Scientist: A tryptophan sits in one of the strands at this site, fittingly for the target, an IRF tryptophan pentad repeat domain-containing protein from an annelid. The binder is a nanobody, numbered sequentially along its chain.

The target sequence, possibly one domain of the protein: MLLRPWLELHLETGDVPGLEWVDRSRSMFRILWKHRSKGNWTSLHGAVFVEWAKNTGRYSDNMDSRPNYAHLKTRLRCAINKAPDIEEVESLTNMRAYEPFKVYKFLPKPG

The starting nanobody: QVQLVESGGGLVQPGRSLRLSCAASGYEIRHFDMAWYRQAPGKQRELVASITKRGDTNYADSVKGRFTISRDNGKNTVYLQMNSLKPEDTAVYYCNVAGAPYWGQGTQVTVSS

This is the structural model for those sequences.
């Protein structure tokens, strides 16, 4: 599934921890963005990165080893950075919060 | 489109009260921890009060017992009730998502006889 349809599906169902809408018009969303080295990190902080990796065929539930969360996080960051219809909302992004997060918005499709 | 607008500042005598308002548009504050900051001339911006998504509050020692932060998620607005104002409370007051780097114009509070 392509990135924007994948995001919209999981935002609509609310089934991925750390991925949620933050506006009524459902155009703006938040992703938890905590570094694994932080003392209060849990697997819920990595959920969105794992689920994206599963969608792209780069991850399997039958692996015995811990995920490389830094790699999975980088893959999603690169995918978002390449998306022409997704933009970061820097005024709301807070990487210094106790639970760091980034805020993004969907841009209108070209008409 | 994303905007925070502070209001309610003014010139008041020591011992009086003011209530500051912070109206958000473009997003819903119920998803965020919110805070009030202030900056006096020649000083660094400082945290005055914060309120979590769940309503837990925290205050700077200099305002504890005099100021009250609150939120109304239905009105998408954060408040700062400032009682027993002192000249040292003179500053520009800013509202923001807690820890966020972007700042609006703020609202001036001047406490002077």

What kind of evidence is there?

Colleague: Every structure and every change in binding is a prediction, and none is a measurement. The starting nanobody has no reliable pose on the target, and it serves as the first running best.

Scientist: The first step is Tyr102Ile, in the binder's CDR3. What does the tyrosine touch, and what follows?

Colleague: With the pose unsettled, it has no identifiable partner. Predicted affinity falls. Trading the ring for a branched aliphatic side chain leaves the pose uncertain, so contacts cannot explain the loss.

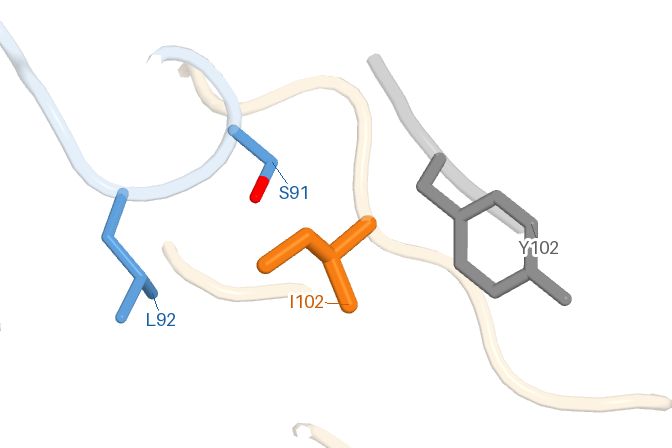
Tyr102Ile near target Ser91 and Leu92, with the old binder laid onto the new pose, the old side chain gray, the new one orange and target residues blue. Only one of the repeated predictions is pictured each time, with dashes for its possible hydrogen bonds; the text goes by what most predictions agree on, which may be fewer bonds.

Scientist: What about Tyr27Phe + Gly99Phe, in CDR1 and CDR3?

Colleague: Neither original residue has dependable contacts, and the pair is predicted to be deleterious. One mutation removes a hydroxyl and the other adds a large ring, but their effects cannot be separated.

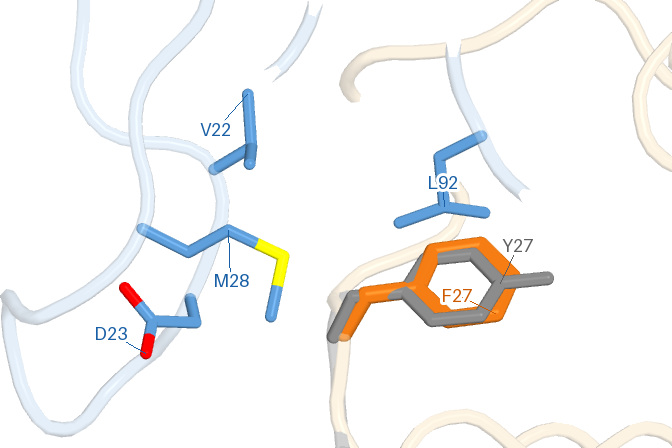
Tyr27Phe with target Val22, Asp23, Met28 and Leu92.

Scientist: And Tyr27Arg, which puts a positive charge in CDR1?

Colleague: The tyrosine again has no established partner. This variant is a poorer predicted binder, with no trustworthy pose to show why.

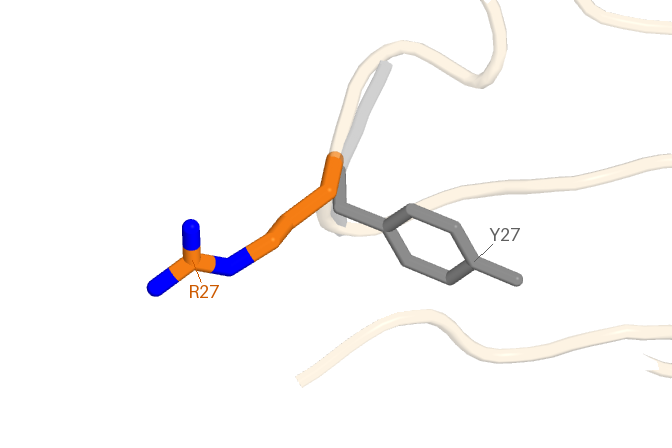
Tyr27Arg, with the old binder laid onto the new pose and no target residue close enough to draw.

Scientist: How does Phe32Leu + Val97Ile fare, in CDR1 and CDR3?

Colleague: Neither old side chain can be placed against the target. Together the mutations are expected to reduce affinity. Both keep hydrophobic character while changing shape, and the binder remains unplaced.

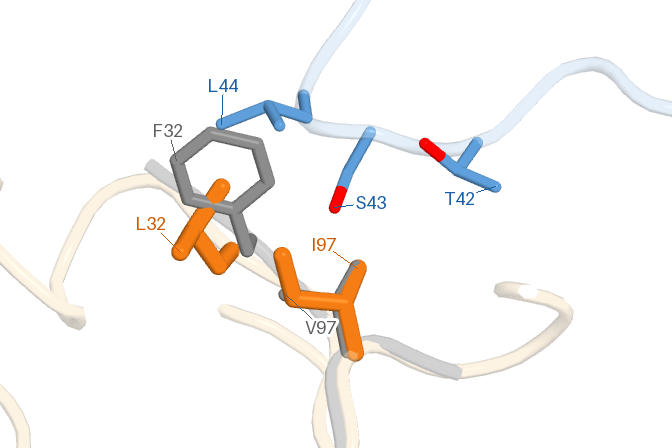
Phe32Leu + Val97Ile near target Thr42, Ser43 and Leu44, with the old binder laid onto the new pose.

Scientist: Suppose Tyr27Phe is combined with a different CDR3 mutation, as Tyr27Phe + Ala100Thr.

Colleague: The alanine, like the tyrosine, has no known contacts. Predicted affinity is lower and the pose stays doubtful. Both pairs containing Tyr27Phe lose ground, but neither isolates it.

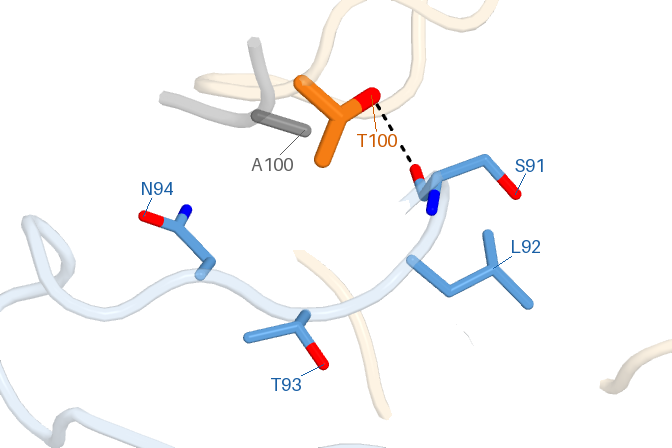
Ala100Thr with target Ser91, Leu92, Thr93 and Asn94.

Scientist: What does Gly26Lys + Glu28Asp do to CDR1?

Colleague: It replaces a flexible glycine and shortens an acid, neither with a defined partner. The combination is predicted to be deleterious, and no firm interface emerges to account for it.

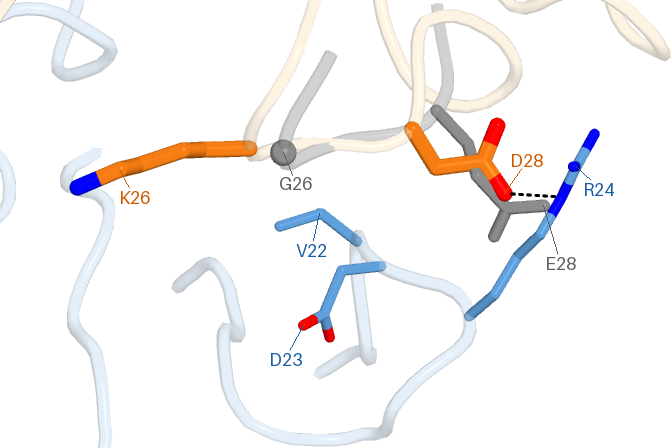
Gly26Lys + Glu28Asp with target Val22, Asp23 and Arg24.

Scientist: And two leucines in that loop, Tyr27Leu + His31Leu?

Colleague: Neither ring has a settled place on the target. The pair is predicted to be neutral, and the pose is still uncertain. The mutations could be harmless individually or could offset each other. The running best stays as it is.

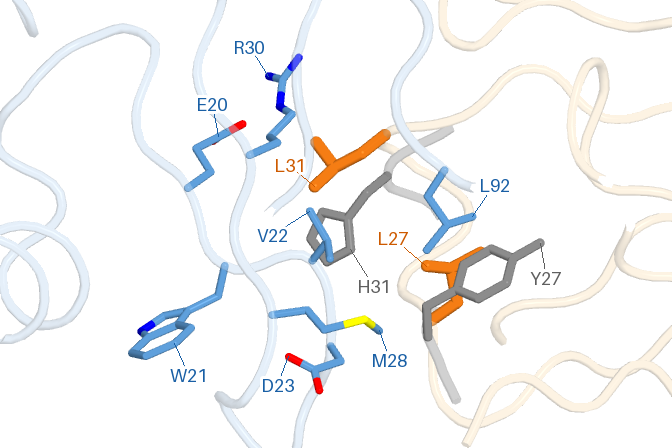
Tyr27Leu + His31Leu with target residues including Trp21, Val22, Asp23, Arg30 and Leu92.

Scientist: What happens with His31Lys?

Colleague: The histidine has no assignable contacts, and predicted affinity falls when it becomes a flexible, positively charged lysine. The modelled complex is too uncertain to supply a reason.

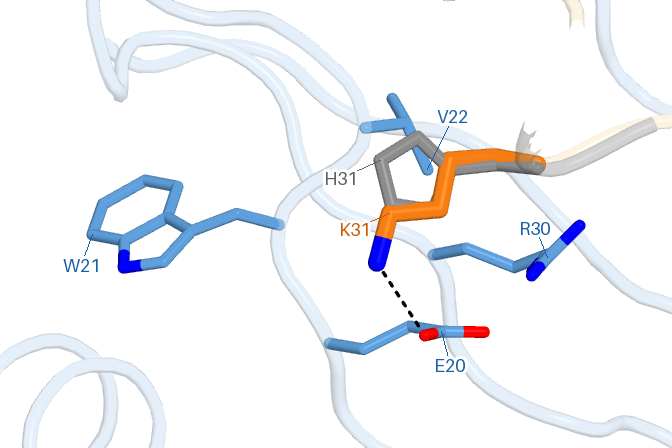
His31Lys with target Glu20, Trp21, Val22 and Arg30.

Scientist: What about Glu28Asp by itself?

Colleague: The glutamate has no reliable partner in the running best. Shortening it is expected to reduce affinity, still without a clear pose. Since the charge is preserved, reach or loop shape may matter here.

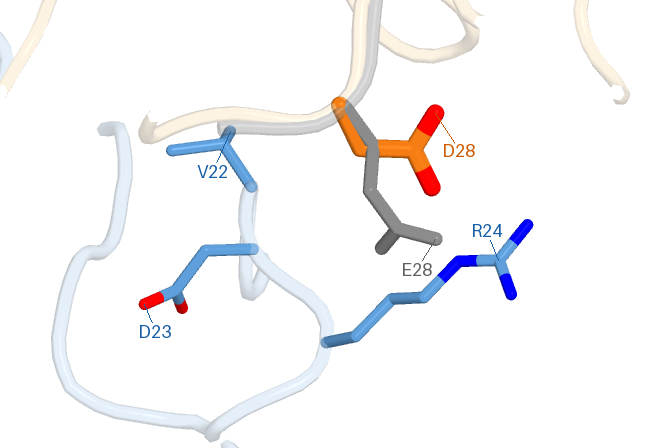
Glu28Asp with target Val22, Asp23 and Arg24.

Scientist: The next step is His31Tyr. How does it compare?

Colleague: The histidine is still without a defined partner. This variant is a better predicted binder and becomes the running best. A credible pose now appears, in which the binder's Tyr31 packs against target Val22 and Asp23 while its backbone hydrogen-bonds to target Arg30. The larger ring probably offers a broad, rigid surface that histidine, lysine and leucine do not.

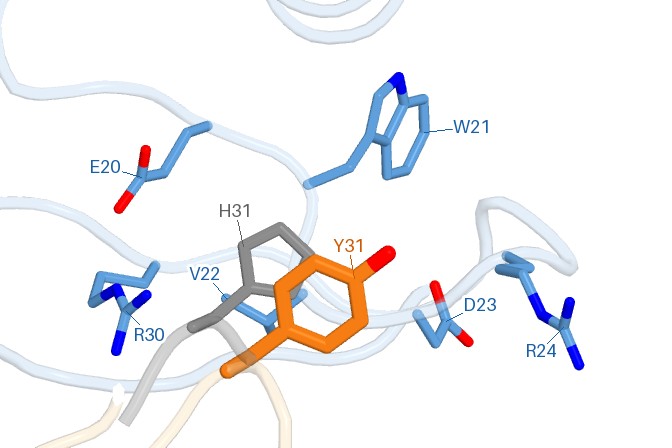
His31Tyr with target Glu20, Trp21, Val22, Asp23, Arg24 and Arg30.

Scientist: With Tyr31 carried forward, what does Gly26Val do?

Colleague: This CDR1 glycine only grazes target Met28. Predicted affinity falls sharply, and the pose becomes unreliable. Glycine can adopt backbone angles that a branched valine resists, so its value may lie in shaping the loop.

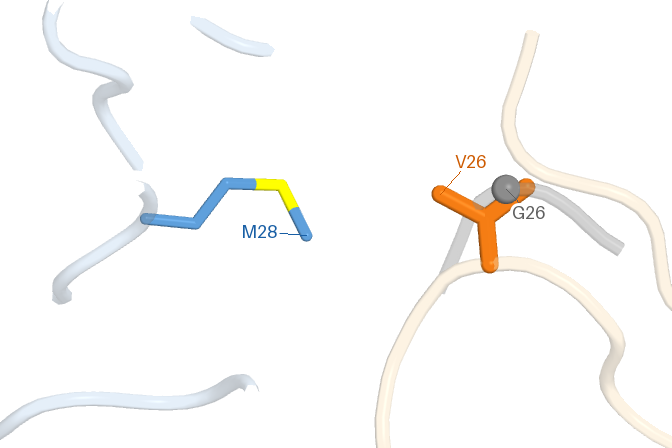
Gly26Val with target Met28.

Scientist: And Gly99Leu + Ala100Phe, in CDR3?

Colleague: The glycine brushes target Asn94 and Arg96, and the alanine lies lightly against Ser91, Thr93 and Asn94. The pair is predicted to be strongly deleterious. The binder loses its defined placement, perhaps because large hydrophobic groups suit this polar loop poorly.

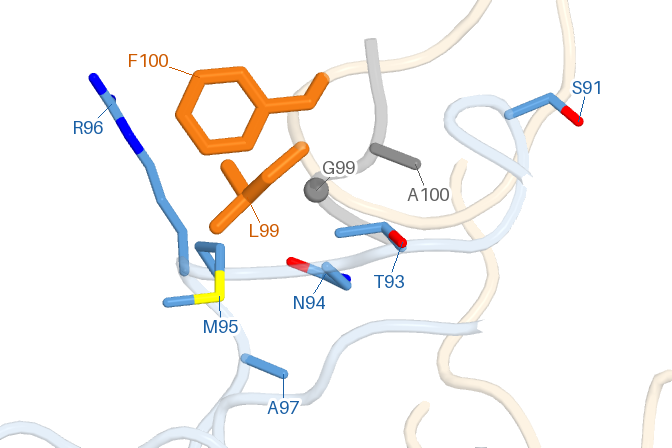
Gly99Leu + Ala100Phe with the target loop including Ser91, Thr93, Asn94 and Arg96.

Scientist: What does Gly99Leu do alone?

Colleague: Starting from the same faint contact with target Asn94 and Arg96, it gives a far poorer predicted binder, again without a dependable pose. Leucine is therefore enough to do the damage, plausibly because it crowds polar groups without offering hydrogen bonds. The effect of Ala100Phe remains unknown.

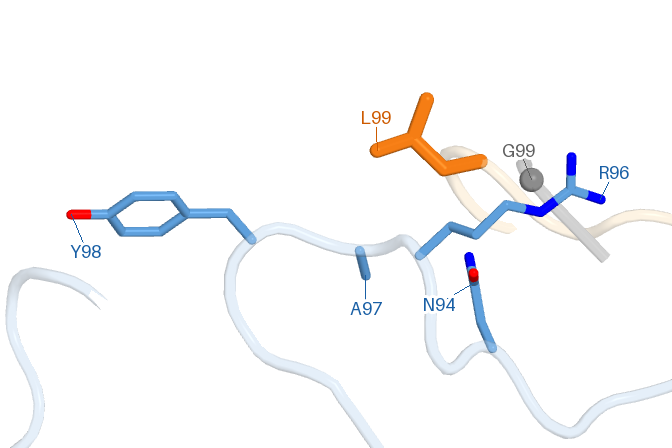
Gly99Leu with target Asn94, Arg96, Ala97 and Tyr98.

Scientist: And Gly99Ser?

Colleague: It replaces the same glycine beside target Asn94 and Arg96, and predicted affinity is essentially unchanged. The serine rests against Arg96, so a small polar side chain seems to be tolerated. It brings no clear gain, and the running best keeps glycine.

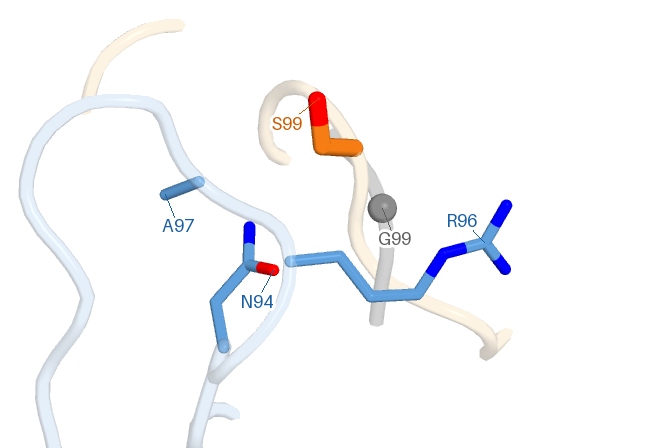
Gly99Ser with target Asn94, Arg96 and Ala97.

Scientist: Further along CDR3, what about Pro101Lys?

Colleague: The proline makes only glancing contact with target Glu90 and Thr93. The mutation is expected to enhance affinity and joins the running best. The lysine has no persistent target contact, although the binder's Glu28 now packs against target Asp23. Freeing the backbone from proline or placing a positive charge near Glu90 could help, but local contacts do not explain the gain.

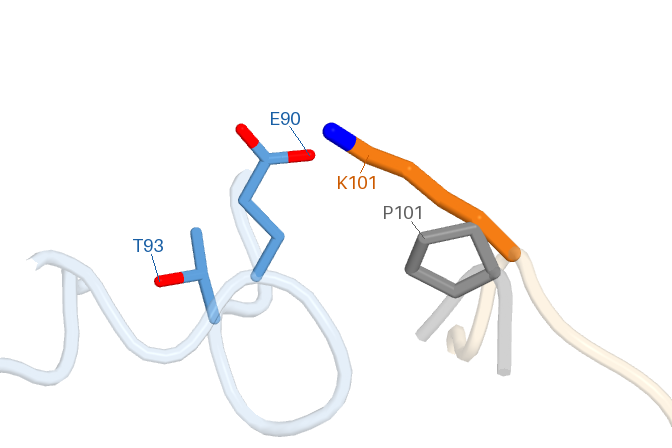
Pro101Lys with target Glu90 and Thr93.

Scientist: How does Arg30Glu + Tyr102Phe fare, in the binder's CDR1 and CDR3?

Colleague: The binder's Arg30 sits close to target Arg24, positive against positive. Its Tyr102 packs against target Glu90 and Ser91 and hydrogen-bonds to Glu90. Predicted affinity rises, and both mutations are kept. The new Glu30 forms a salt bridge with Arg24, while Phe102 retains the packing and gives up the hydrogen bond. Turning repulsion into attraction is an appealing explanation, but neither mutation is tested alone.

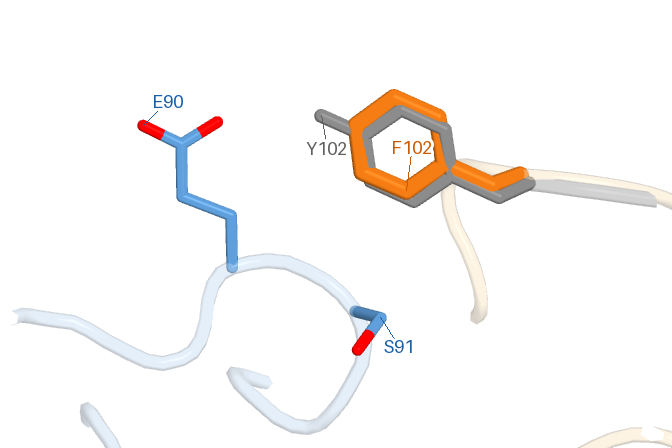
Tyr102Phe with target Glu90 and Ser91.

Scientist: What comes of Ala98Pro + Gly99Asp, in CDR3?

Colleague: The alanine's backbone hydrogen-bonds to target Asn94, and the glycine now skims Thr93 and Asn94. The pair is predicted to be beneficial and becomes part of the running best. Pro98 preserves the backbone bond and Asp99 packs against target Arg96, although the binder's Phe32 loses its packing on target Phe101. Aspartate is not much smaller than leucine, so polarity may matter more than size at position 99, with an acid suiting the nearby arginine. The proline could also contribute by stiffening the loop.

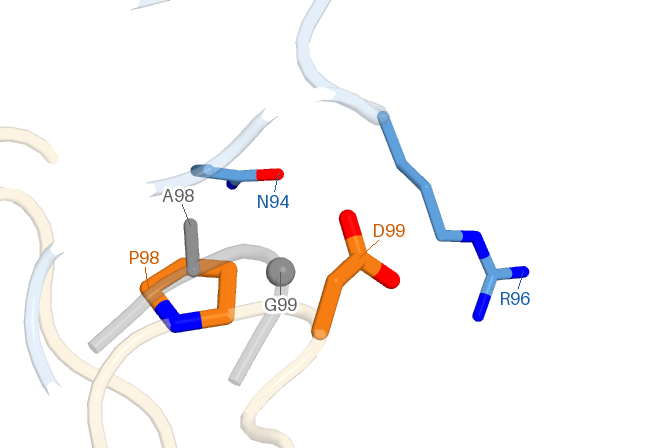
Ala98Pro + Gly99Asp with target Asn94 and Arg96.

Scientist: Back in CDR1, what does Tyr31Gly do?

Colleague: The tyrosine lies against target Val22 and Asp23, with its backbone bonded to target Arg30. Predicted affinity is much lower, and no reliable pose survives, so the tyrosine stays. Glycine could in principle make the same backbone bond, which suggests that the ring is needed to hold this stretch in place.

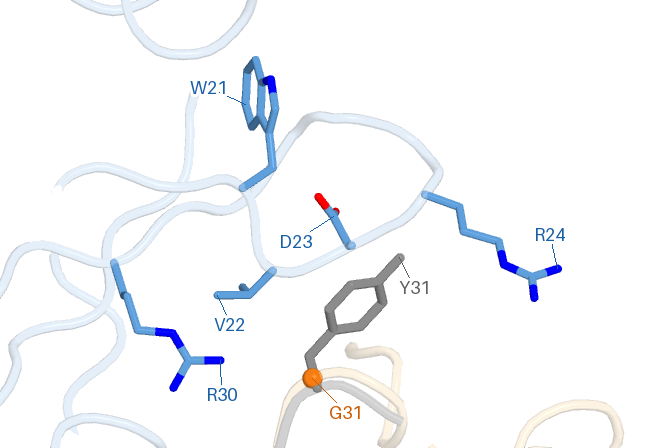
Tyr31Gly with target Trp21, Val22, Asp23, Arg24 and Arg30.

Scientist: And Pro98Met, in CDR3?

Colleague: The proline's contact is its backbone hydrogen bond to target Asn94. Predicted affinity is higher, and methionine is carried forward. That bond persists, and the new contacts come from neighbours. The binder's Asp99 now packs against and hydrogen-bonds to Asn94, and its Lys101 hydrogen-bonds to the backbone of target Glu90. A less constrained backbone may let CDR3 settle more closely onto the target loop.

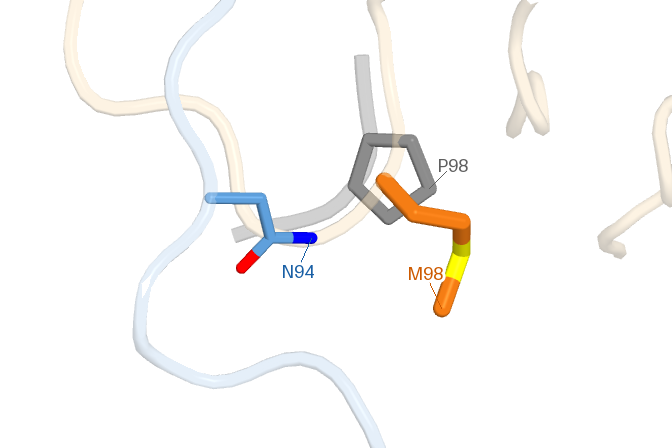
Pro98Met with target Asn94.

Scientist: Which design is best overall?

Colleague: The one from that last step, which differs from the start by Arg30Glu + His31Tyr + Ala98Met + Gly99Asp + Pro101Lys + Tyr102Phe. It is a far better predicted binder than the starting nanobody, and its modelled interface is well defined.

Its sequence: QVQLVESGGGLVQPGRSLRLSCAASGYEIEYFDMAWYRQAPGKQRELVASITKRGDTNYADSVKGRFTISRDNGKNTVYLQMNSLKPEDTAVYYCNVMDAKFWGQGTQVTVSS

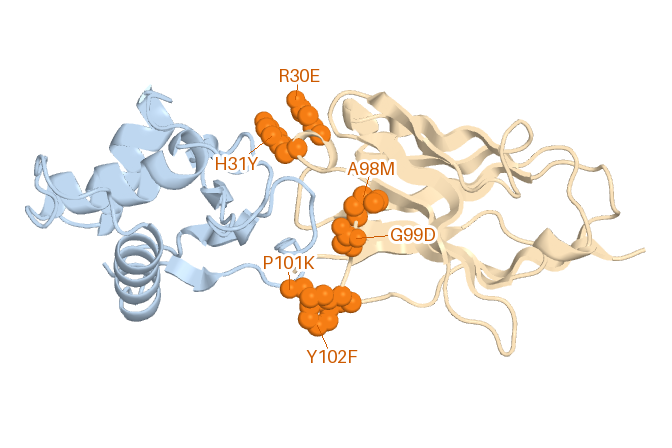
The whole final complex, with the target pale blue, the binder pale orange and the side chains that differ from the start as orange spheres.

Scientist: So what does this target want from a binder?

Colleague: The predictions favor a CDR1 that combines aromatic packing with negative charge. The best-supported feature is the binder's Tyr31, against target Val22 and Asp23. Beside it, the binder's Phe32 packs on a hydrophobic patch of target Val22, Leu92, Phe101 and Val103, and its Tyr27 and framework Val2 also cover Leu92. Target Arg24 suits acidic partners, forming salt bridges with the binder's Glu28 and Glu30.

For CDR3, the predictions favor hydrogen bonding along the target loop from Glu90 to Arg96. The binder's Met98 backbone and Asp99 engage target Asn94, with Asp99 also against Arg96. Its Lys101 reaches the backbone of target Glu90, and an aromatic ring at binder position 102 lies on Glu90 and Ser91. Methionine at 98 and lysine at 101 are each favored over proline.

The predictions argue against removing the ring at binder position 31, putting valine in place of Gly26, placing leucine at 99 or shortening Glu28, though that last result comes from uncertain poses. Positive charge facing the target's arginines also looks worth avoiding. The binder's CDR2 Lys53 still sits close to target Arg30, and the effect of changing it is untested.